# Binder optimization against a cupin domain-containing protein

The target is a cupin domain-containing protein from the Bacteroidota/Chlorobiota group.

Target sequence: MSKTAEYWINSLALKPHPEGGYYREVYRSEEELKQHSLPLRYAGDRAFATSIFFLLKNNQISAFHRIQSDETWHCYAGVTLELFVLQTDGSLAHLLLGSQVERGEYLQVTIPRQHWFAARLVEQQGYALLGCTVAPGFHFDDFELANRKELIDRYPKHAEIISALTYD

Starting binder, the first template: MSLEEQLLEVVRELVEVKNDPDKDEEEIEELEEEFEELAEQLEEEGVEAQMAMMRNRSTGTIQGILNLYYPGRNKQIRITYPKEKQ

Folding the sequences together gives this model.
Amino acid sequence: MSKTAEYWINSLALKPHPEGGYYREVYRSEEELKQHSLPLRYAGDRAFATSIFFLLKNNQISAFHRIQSDETWHCYAGVTLELFVLQTDGSLAHLLLGSQVERGEYLQVTIPRQHWFAARLVEQQGYALLGCTVAPGFHFDDFELANRKELIDRYPKHAEIISALTYD
Amino acid sequence: MSLEEQLLEVVRELVEVKNDPDKDEEEIEELEEEFEELAEQLEEEGVEAQMAMMRNRSTGTIQGILNLYYPGRNKQIRITYPKEKQ
């Protein structure tokens, strides 16, 4: 019998994430890159890398957001998750994260810095457990949650999926 | 009061307790348990509720977030307390 979302939330001590779902930071490098050694977009020092467990269940979403670093998502358990990435040319990339590689699912996907991206379960039922690694490491100053109206104004061709993956 | 309104009131109380310099850990635990009980009742109606806490950048104080996920409509609502500035 497969494990439940509640099993993972309790066993891994996951906490609610402000963007949606559950998480816990499990790694933050002790060493830091000083701001002057980082690209100008960073507002301060950054850890070399950070990594979290992340879990979505049922109708929960990871709402459209972006950060200043690349973020790699790793599939660990559960059902297929879909990722949507708004590209700089205005197109929408759509990727499936899961273990059925023969069906075109990816075990691992890297979202490039400064791209708006969102995720949900394909079937909106069950759960997906993932690892998310950010390098240079995550910092609150880099995080931006999308405003629905503003994001639709910038990507009007994708209004339907943006509405589905932002908060009202 | 609806279950959603009761959940929001618990979030408001939690925020106030967590921002109190003399915060009462027992009261925090009781409010977290109350949230879970109300959220379970709401889930029986098909609506998921999730509470999260974050520190407001500009004030340095704790904000509470209530996310509500409604089935079959692909609709989700986010309520923040205290309300965002501007």
């Amino acid at each position: 019998m497969s494990k439940t979302a509640e099993y993972w939330i309790n066993s891994l001590a996951l906490k609610p994430h402000p963007e949606g779902g559950y998480y816990r930071e499990v790694y933050r490098s002790e060493e830091e890159l000083k701001q002057h050694s980082l690209p100008l977009r960073y507002a301060g020092d950054r850890a070399f890398a950070t990594s979290i467990f992340f879990l979505l269940k049922n109708n929960q979403i990871s709402a459209f957001h972006r950060i200043q670093s690349d973020e790699t998502w790793h599939c660990y358990a559960g059902v297929t998750l879909e990722l949507f990435v708004l590209q700089t040319d205005g197109s929408l990339a759509h990727l499936l994260l899961g273990s059925q590689v023969e069906r075109g699912e990816y075990l691992q996907v890297t979202i490039p810095r400064q791209h708006w991206f969102a995720a949900r379960l394909v079937e909106q039922q069950g759960y997906a457990l993932l690892g998310c690694t950010v390098a240079p490491g995550f910092h609150f100053d880099d995080f931006e949650l999308a405003n629905r109206k503003e994001l639709i104004d910038r990507y009007p061709k994708h209004a339907e999926i943006i509405s589905a993956l932002t908060y009202d | 009061m609806s279950l959603e309104e009761q959940l929001l009131e618990v979030v408001r109380e939690l925020v106030e307790v967590k921002n109190d310099p003399d915060k009462d850990e027992e009261e925090i635990e009781e409010l977290e348990e109350e949230f879970e009980e109300l959220a379970e009742q709401l889930e029986e109606e098909g609506v998921e509720a999730q509470m999260a806490m974050m520190r407001n950048r500009s004030t340095g104080t704790i904000q509470g977030i209530l996310n509500l996920y409604y089935p079959g409509r692909n609709k989700q609502i986010r309520i923040t307390y205290p309300k965002e500035k501007q």

All structures here are modelled, and each effect is worked out by comparing how a structure prediction model rates the interfaces; nothing has been measured.

## 1. Asn67Asp and Arg78Phe

Asn67, on the binder's second strand, packs against the target's Tyr167. Arg78, on the third strand, hydrogen-bonds to the backbone of the target's Pro18 and rests on Leu145 and Tyr167. The round changes both, to Asp and Phe.

The pair is predicted to impair binding severely, so the template stays as it is. The model no longer settles on a trustworthy arrangement, and no new contacts can be read. Phe cannot replace the hydrogen bond from Arg's side chain, which may be part of the problem, but Asp67 also adds a negative charge and the two effects cannot be separated.

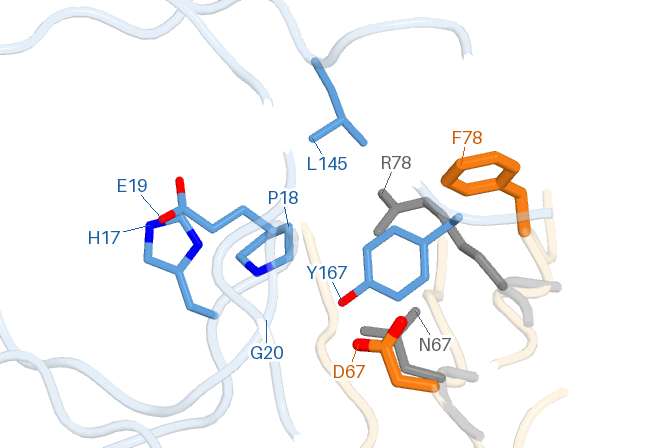
Close-up of Asn67Asp and Arg78Phe laid onto the earlier design's pose, with old side chains in gray, new ones in orange and target residues, including Pro18, Leu145 and Tyr167, in blue. Dashes in these pictures mark polar contacts in a single prediction; the text counts only contacts that most of the models share.

## 2. Glu48Arg and Tyr69Phe

Glu48, on the binder's first strand, hydrogen-bonds to the backbone of the target's Asn59. Tyr69, on the second strand, packs on Asn59, Gln60 and Tyr167 of the target and also hydrogen-bonds to Tyr167. Here Glu48 becomes Arg and Tyr69 becomes Phe.

Predicted affinity decreases by a large margin, and the template is unchanged. Again there is no reliable pose from which to read contacts. Arg reverses the charge at position 48, while Phe keeps the ring at 69 but loses the hydroxyl. Either change could be harmful, and this round does not show which one matters.

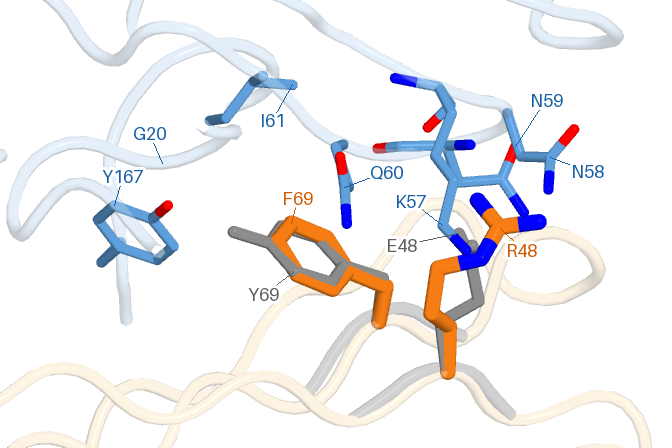
Close-up of Glu48Arg and Tyr69Phe laid onto the earlier design's pose, with target residues including Asn59, Gln60 and Tyr167.

## 3. Leu8Val and Ile65Tyr

Leu8 lies in the binder's first helix and has no steady contact with the target. Ile65, on the second strand, packs on the target's Pro18. The mutations are Leu8Val and Ile65Tyr.

The combination is favored by the calculation, and both mutations enter the template. Tyr65 still packs on Pro18, probably with more surface than Ile offers, since its aromatic ring is larger. Around it, the binder's Ala52 now reaches His17 and Pro18, and Asn74 reaches Tyr167. In exchange, Arg57 leaves Phe140, and Gln76 loses its packing on Ile61 and its hydrogen bond to the backbone of Ala164. Position 65 is the likelier source of the gain, though Leu8Val is not tested alone.

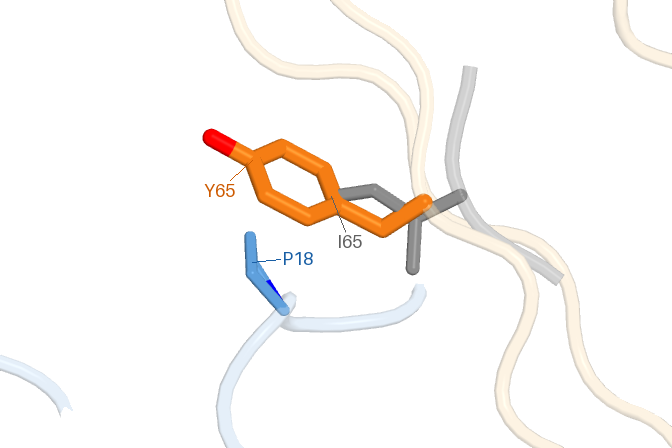
Close-up of Ile65Tyr beside the target's Pro18.

## 4. Arg57Thr and Tyr69His

In the current template, Arg57, in a binder loop, makes only slight contact with the target's His139. Tyr69 packs on Gln60 and Tyr167 and hydrogen-bonds to Tyr167. This round introduces Thr at 57 and His at 69.

The double mutant is expected to hurt binding, and the template does not change. Thr57 actually gains a hydrogen bond to His139 and packs on it. His69 keeps its packing on Gln60 and Tyr167 but loses the hydrogen bond to Tyr167. With one hydrogen bond gained and another lost, the contacts alone do not explain the result.

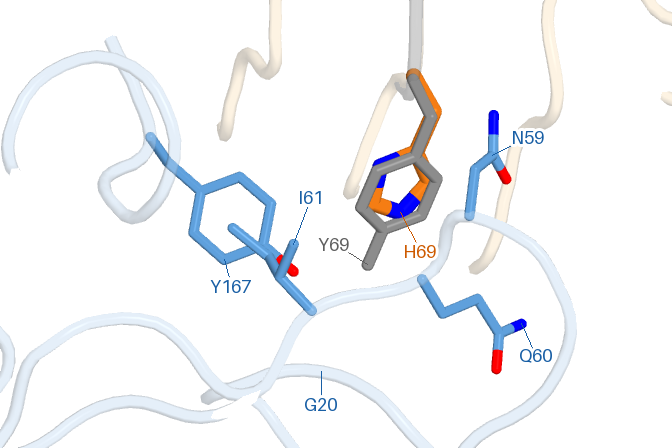
Close-up of Tyr69His, with target residues including Asn59, Gln60 and Tyr167.

## 5. Tyr69Arg

Tyr69 changes again, this time by itself. As before, the Tyr packs on the target's Gln60 and Tyr167 and hydrogen-bonds to Tyr167; the replacement is Arg.

The modelled interaction gets stronger, and Arg69 joins the template. The new side chain gives up Tyr167 altogether. It hydrogen-bonds to the target's Asn59 instead and packs on Asn59 and Gln60. A likely reason is that a long, polar, charged side chain suits these two polar residues. Nearby, the binder's Gln50 trades a hydrogen bond to the backbone of Gly21 for contact with Tyr22, including a hydrogen bond, and Met54 reaches Phe138. Asn74 loses its hydrogen bond to the backbone of Ala164.

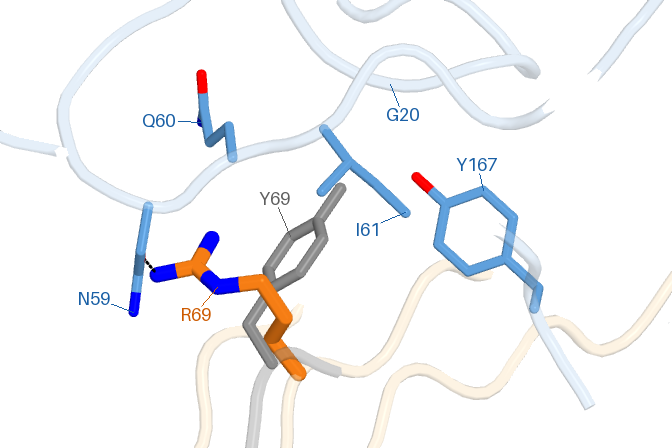
Close-up of Tyr69Arg, with target residues including Asn59, Gln60 and Tyr167.

## 6. Ala52Glu and Arg57His

Ala52, on the binder's first strand, packs against Pro16, His17 and Pro18 of the target. Arg57 now forms a salt bridge with the target's Glu25, while also packing on Arg28, which carries the same charge as itself. The mutations are Ala52Glu and Arg57His.

The calculation strongly disfavors this pair, and the template keeps Ala52 and Arg57. No dependable pose remains. Glu is larger than Ala and places a charge beside two prolines, which may explain part of the loss. His, less reliably charged than Arg, may contribute too.

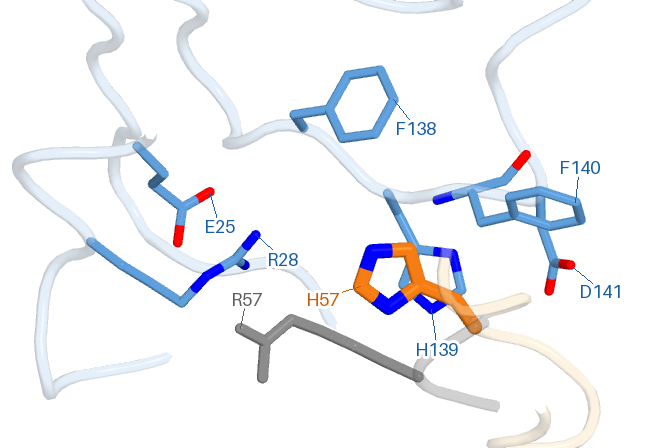
Close-up of Arg57His laid onto the earlier design's pose, with target residues including Glu25, Arg28 and His139.

## 7. Ser58Lys

Ser58 sits in the binder loop next to Arg57 and hydrogen-bonds to the target's His139 and Asp141. It is replaced by Lys, with nothing else altered.

Binding is predicted to be much weaker, so Ser58 stays in the template. Lys58 packs on Asp141, but neither of the serine's hydrogen bonds survives. Their loss is a plausible cause, and the opposite charges of Lys and Asp evidently do not make up for it in the model. Elsewhere, the binder's Gln63 loses its packing on Phe140, although Asn74 regains a hydrogen bond to the backbone of Ala164.

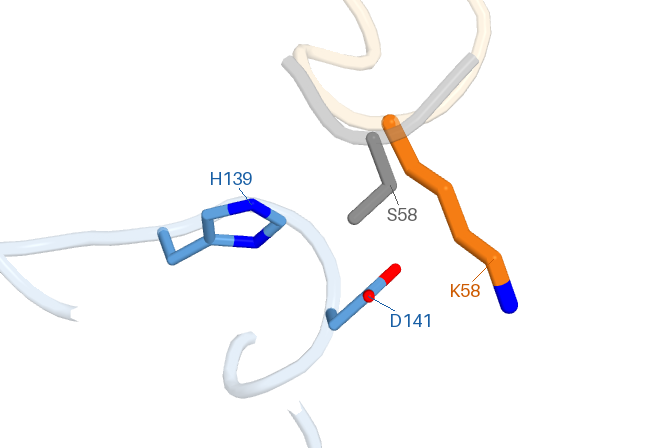
Close-up of Ser58Lys, with the target's His139 and Asp141.

## 8. Gln50Ile and Arg78Lys

Gln50, on the binder's first strand, packs on the target's Pro16 and Tyr22 and hydrogen-bonds to Tyr22. Arg78 has only slight contact with Leu145 at this stage. The round tries Ile at 50 and Lys at 78.

Together these mutations are predicted to improve binding, and the template takes both. Ile50 keeps Pro16 but gives up Tyr22, and Lys78 has no steady contact with the target. The binder's Met54 gains packing on Tyr23. A greasy side chain may simply suit Pro16 better than a polar one, but the contribution of Arg78Lys remains unknown.

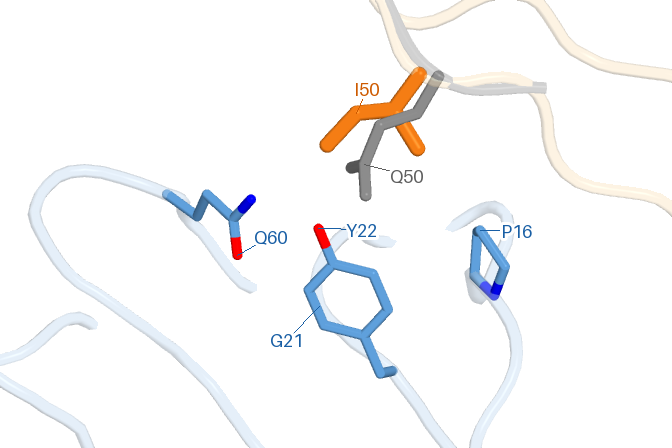
Close-up of Gln50Ile, with target residues including Pro16 and Tyr22.

## 9. Glu48Gln and Arg55Trp

Glu48 now hydrogen-bonds to the side chain of the target's Gln60. Arg55, further along the same binder strand, has slight contact with Phe140. They become Gln and Trp.

A large drop in predicted affinity follows, and the template is left alone. Gln48 loses the hydrogen bond and has only a light contact with Asn59, while Trp55 gets no more from Phe140 than Arg did. The binder's Asn56 and Ser58 lose hydrogen bonds to Asp141 and His139 respectively, and Met54 leaves Tyr23. This loss of polar contacts probably accounts for much of the damage, whichever mutation sets it off.

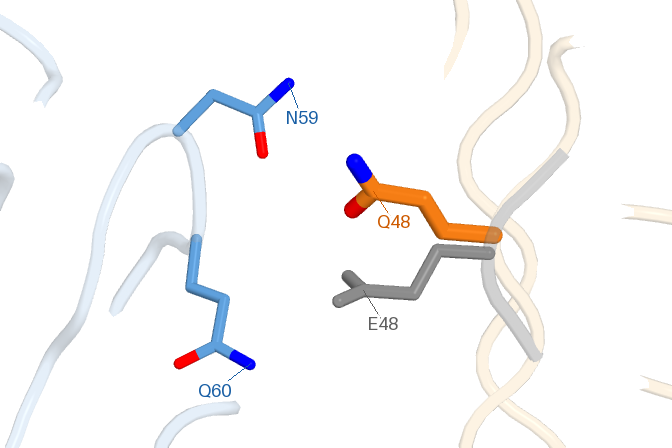
Close-up of Glu48Gln, with the target's Asn59 and Gln60.

## 10. Ala52Met and Arg69Glu

Ala52 still packs on the target's Pro16, His17 and Pro18. Arg69 hydrogen-bonds to Asn59 and packs on it. The new residues are Met at 52 and Glu at 69.

The modelled interaction gets far weaker, and neither mutation is kept. No trusted pose is available to show new contacts. Met is much longer than Ala and could crowd the space beside the prolines, while Glu reverses the charge at 69. The round cannot divide the blame between them.

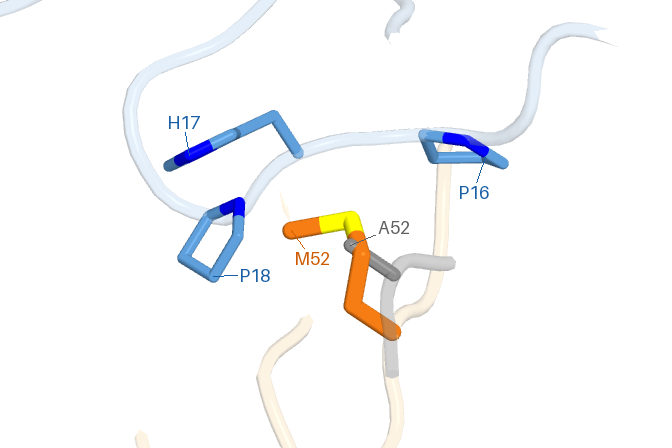
Close-up of Ala52Met, with the target's Pro16, His17 and Pro18.

## 11. Tyr65Trp and Asn74Leu

Tyr65 packs on the target's Pro18. Asn74, on the binder's third strand, packs on Ile61 and Tyr167, and its backbone hydrogen-bonds with that of Asp168. This round brings in Trp at 65 and Leu at 74.

The change is expected to help, and the template now carries both residues. Trp65 touches Phe140 as well as Pro18, which fits its larger aromatic surface. Leu74 keeps the contacts of Asn74, now with a hydrophobic side chain. The binder's Arg69 shifts its hydrogen bond from the side chain of Asn59 to its backbone, and Asn56 loses one to Asp141. How much each mutation adds is not resolved.

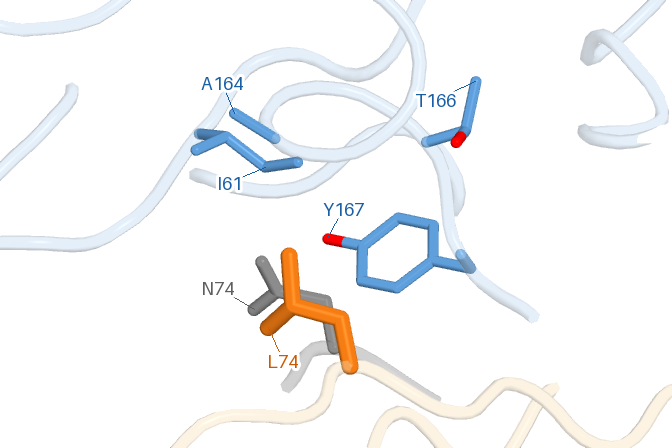
Close-up of Asn74Leu, with target residues including Ile61 and Tyr167.

## 12. Glu48Asp and Arg57Ile

In this template Glu48 only grazes the target's Gln60. Arg57 holds its salt bridge with Glu25 and packs on Arg28. They are changed to Asp and Ile.

This pair is predicted to impair binding badly, and the template remains the same. The pose is too uncertain to yield contacts. Ile has no charge and cannot form the salt bridge with Glu25, a likely reason for at least part of the loss. Asp keeps the charge of Glu on a shorter side chain, and its share is unclear.

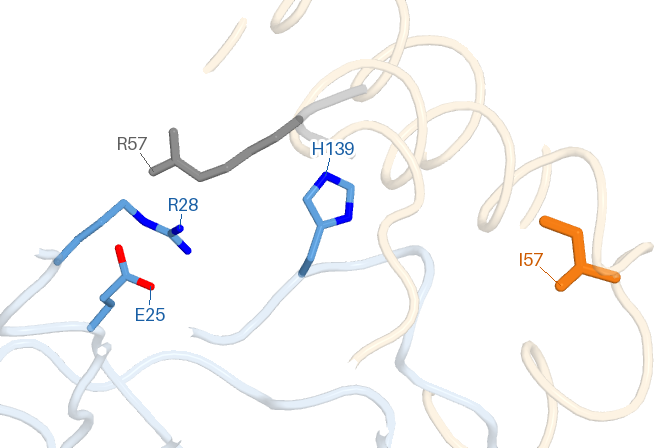
Close-up of Arg57Ile laid onto the earlier design's pose, with the target's Glu25, Arg28 and His139.

## 13. Glu48Tyr

Glu48, with its slight contact to the target's Gln60, is now mutated alone, to Tyr.

Predicted affinity falls sharply, and Glu48 is retained. Such a light contact does not explain so large an effect, and the model gives no confident picture of what Tyr48 touches. Tyr is bulkier than Glu and lacks its negative charge; either difference could matter.

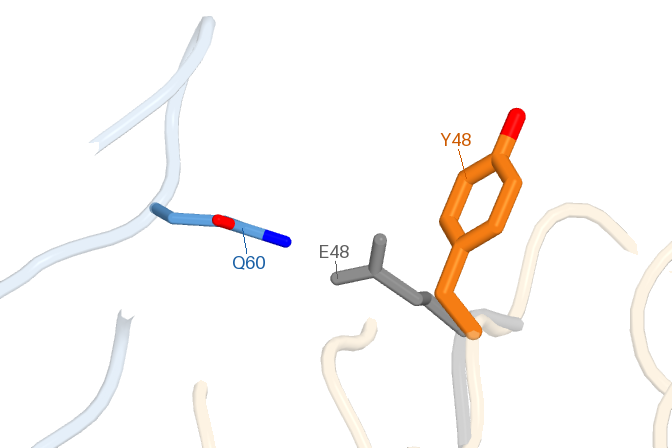
Close-up of Glu48Tyr laid onto the earlier design's pose, with the target's Gln60.

## 14. Leu74Pro

Leu74 packs on the target's Ile61 and Tyr167 and pairs through its backbone with Asp168. The single mutation puts Pro in its place.

The calculation disfavors it, and Leu74 stays. Yet Pro74 is modelled with the same packing and the same backbone pairing, so the contacts offer no explanation. Proline's rigid ring often fits poorly within a strand, which may be the reason.

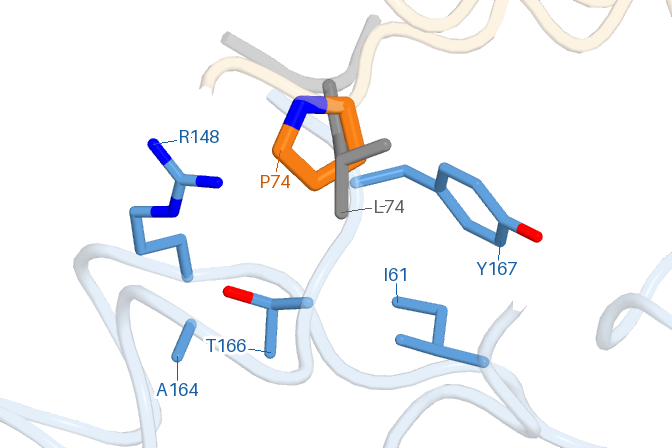
Close-up of Leu74Pro, with target residues including Ile61, Ala164 and Tyr167.

## 15. Arg69Glu and Leu74Asn

Arg69 hydrogen-bonds to the backbone of the target's Asn59 and packs on that residue. Leu74 has the contacts described in the previous round. Glu and Asn replace them.

Binding is predicted to weaken, and the template is not updated. Glu69 loses Asn59 and makes only a faint contact with Gln60. Asn74 keeps Tyr167 and the backbone pairing with Asp168 but no longer packs on Ile61. The lost contacts at both positions fit the result, without showing which counts for more.

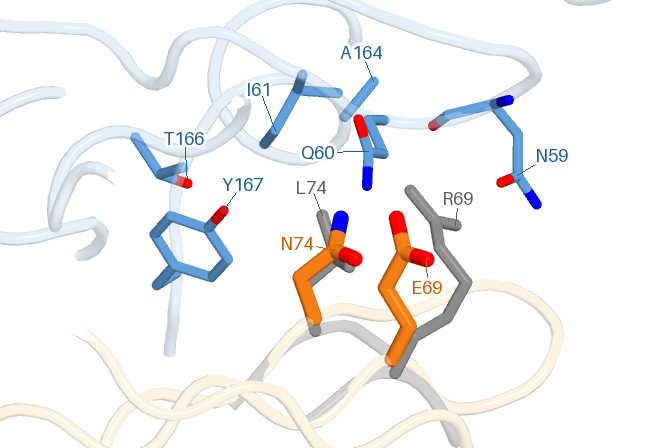
Close-up of Arg69Glu and Leu74Asn, with target residues including Asn59, Gln60, Ile61 and Tyr167.

## 16. Ala52Leu and Arg55Lys

Ala52 packs on the target's Pro16, His17 and Pro18, and Arg55 lightly touches Phe140. The mutations are Ala52Leu and Arg55Lys.

The predicted loss is large, and the template holds. There is no reliable pose to inspect. Lys preserves the positive charge at 55, so the bulkier Leu at 52 is the likelier culprit, though the round does not isolate it.

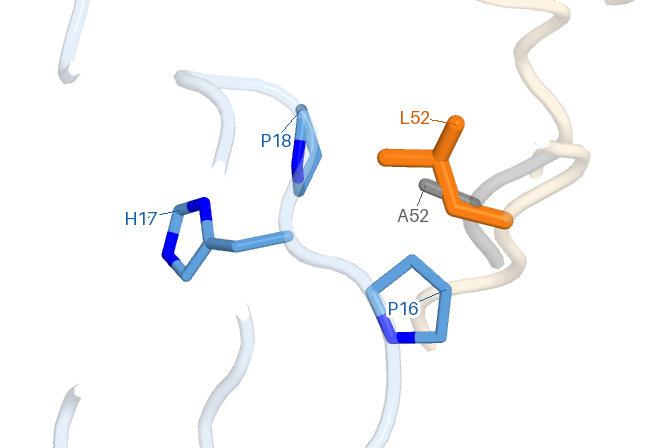
Close-up of Ala52Leu, with the target's Pro16, His17 and Pro18.

## 17. Arg57Phe

Arg57, which bridges to the target's Glu25 and packs on Arg28, is replaced by Phe. No other residue changes.

The mutation is expected to hurt binding substantially, so Arg57 remains. Contacts for Phe57 cannot be read with confidence. Phe is uncharged, and losing the salt bridge to Glu25 is the simplest explanation.

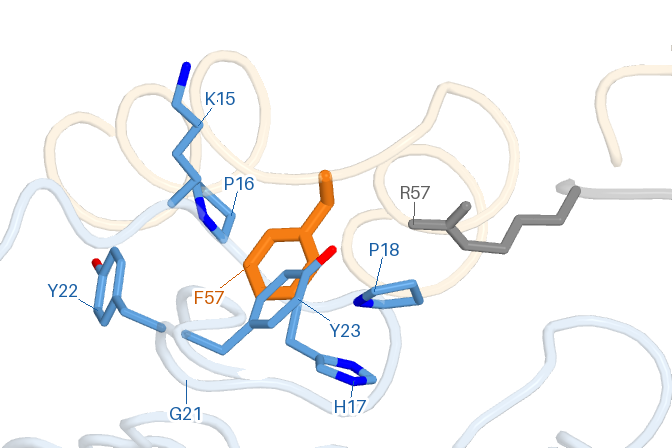
Close-up of Arg57Phe laid onto the earlier design's pose, with target residues including Pro16, Pro18 and Tyr22.

## 18. Leu74Trp and Lys75Arg

Leu74 again starts from its packing on the target's Ile61 and Tyr167 and its backbone pairing with Asp168. Its neighbor Lys75 has slight contact with Tyr167 and Asp168. The round installs Trp and Arg.

The modelled interaction becomes much weaker, and both original residues stay. The binding arrangement is no longer trustworthy. Arg keeps the charge of Lys, so the much larger Trp is the more probable cause, but the two are not tested apart.

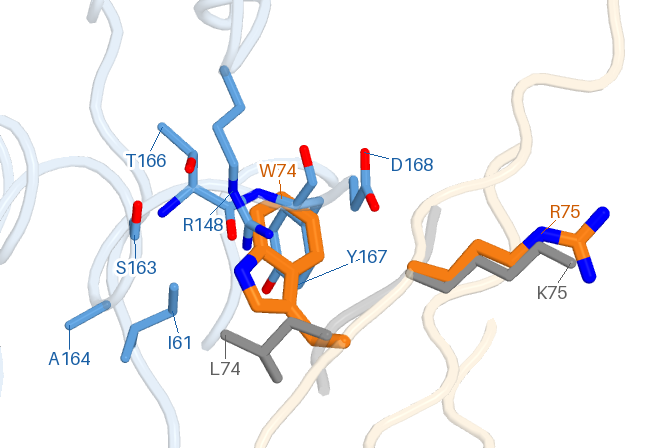
Close-up of Leu74Trp and Lys75Arg laid onto the earlier design's pose, with target residues including Ile61, Tyr167 and Asp168.

## The final design

The best design overall is the template set in round 11. It differs from the start by Leu8Val, Gln50Ile, Ile65Trp, Tyr69Arg, Asn74Leu and Arg78Lys, and its predicted binding is far better than the starting design's.

Final binder: MSLEEQLVEVVRELVEVKNDPDKDEEEIEELEEEFEELAEQLEEEGVEAIMAMMRNRSTGTIQGWLNLRYPGRLKQIKITYPKEKQ

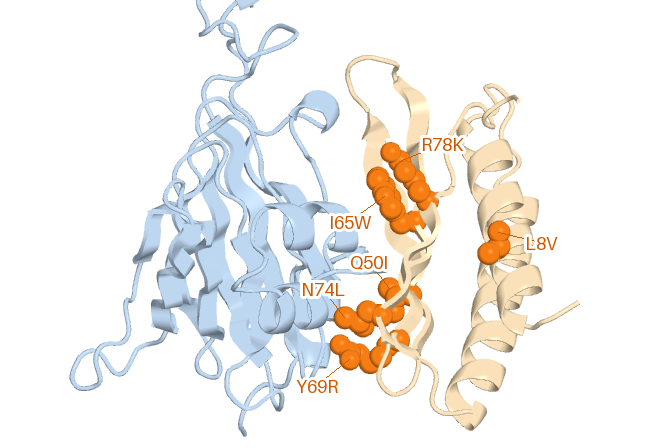
The whole final complex, with the target in pale blue, the binder in pale orange and the side chains that differ from the start as orange spheres.

## What this target wants from a binder

The predictions favor a mostly hydrophobic center with well-placed polar and charged residues around it. Facing the target's Pro16, His17 and Pro18, position 52 favors small Ala: Glu, Met and Leu all do far worse, though each arrives with a second mutation. Beside it, Ile50 packs on Pro16, and Met54, never varied, covers Pro18, Phe138 and Phe140. Position 65 favors a large aromatic residue against Pro18 and Phe140, with gains at both steps from Ile to Tyr to Trp, each made alongside another change.

In the loop, position 57 favors Arg, which pairs with Glu25. Thr, His, Ile and Phe all lose ground, and Phe does so alone. Position 58 favors Ser, small and able to hydrogen-bond to His139 and Asp141; Lys is a poor substitute.

At position 69, Arg suits polar Asn59 and improves on Tyr by itself, whereas Glu appears only in losing pairs. Position 74 favors Leu, a mid-sized hydrophobic residue against Ile61 and Tyr167. Pro is worse alone, and Asn and Trp are worse in company. Position 48 favors Glu, since Arg, Gln, Asp and Tyr all accompany losses, but its light contacts do not say why.

Position 78 is less certain: Lys is tolerated beside Gln50Ile, while Phe appears only in a failed pair. Overall, the predictions advise against adding bulk at 52, removing the positive charge at 57 or placing a negative charge at 69.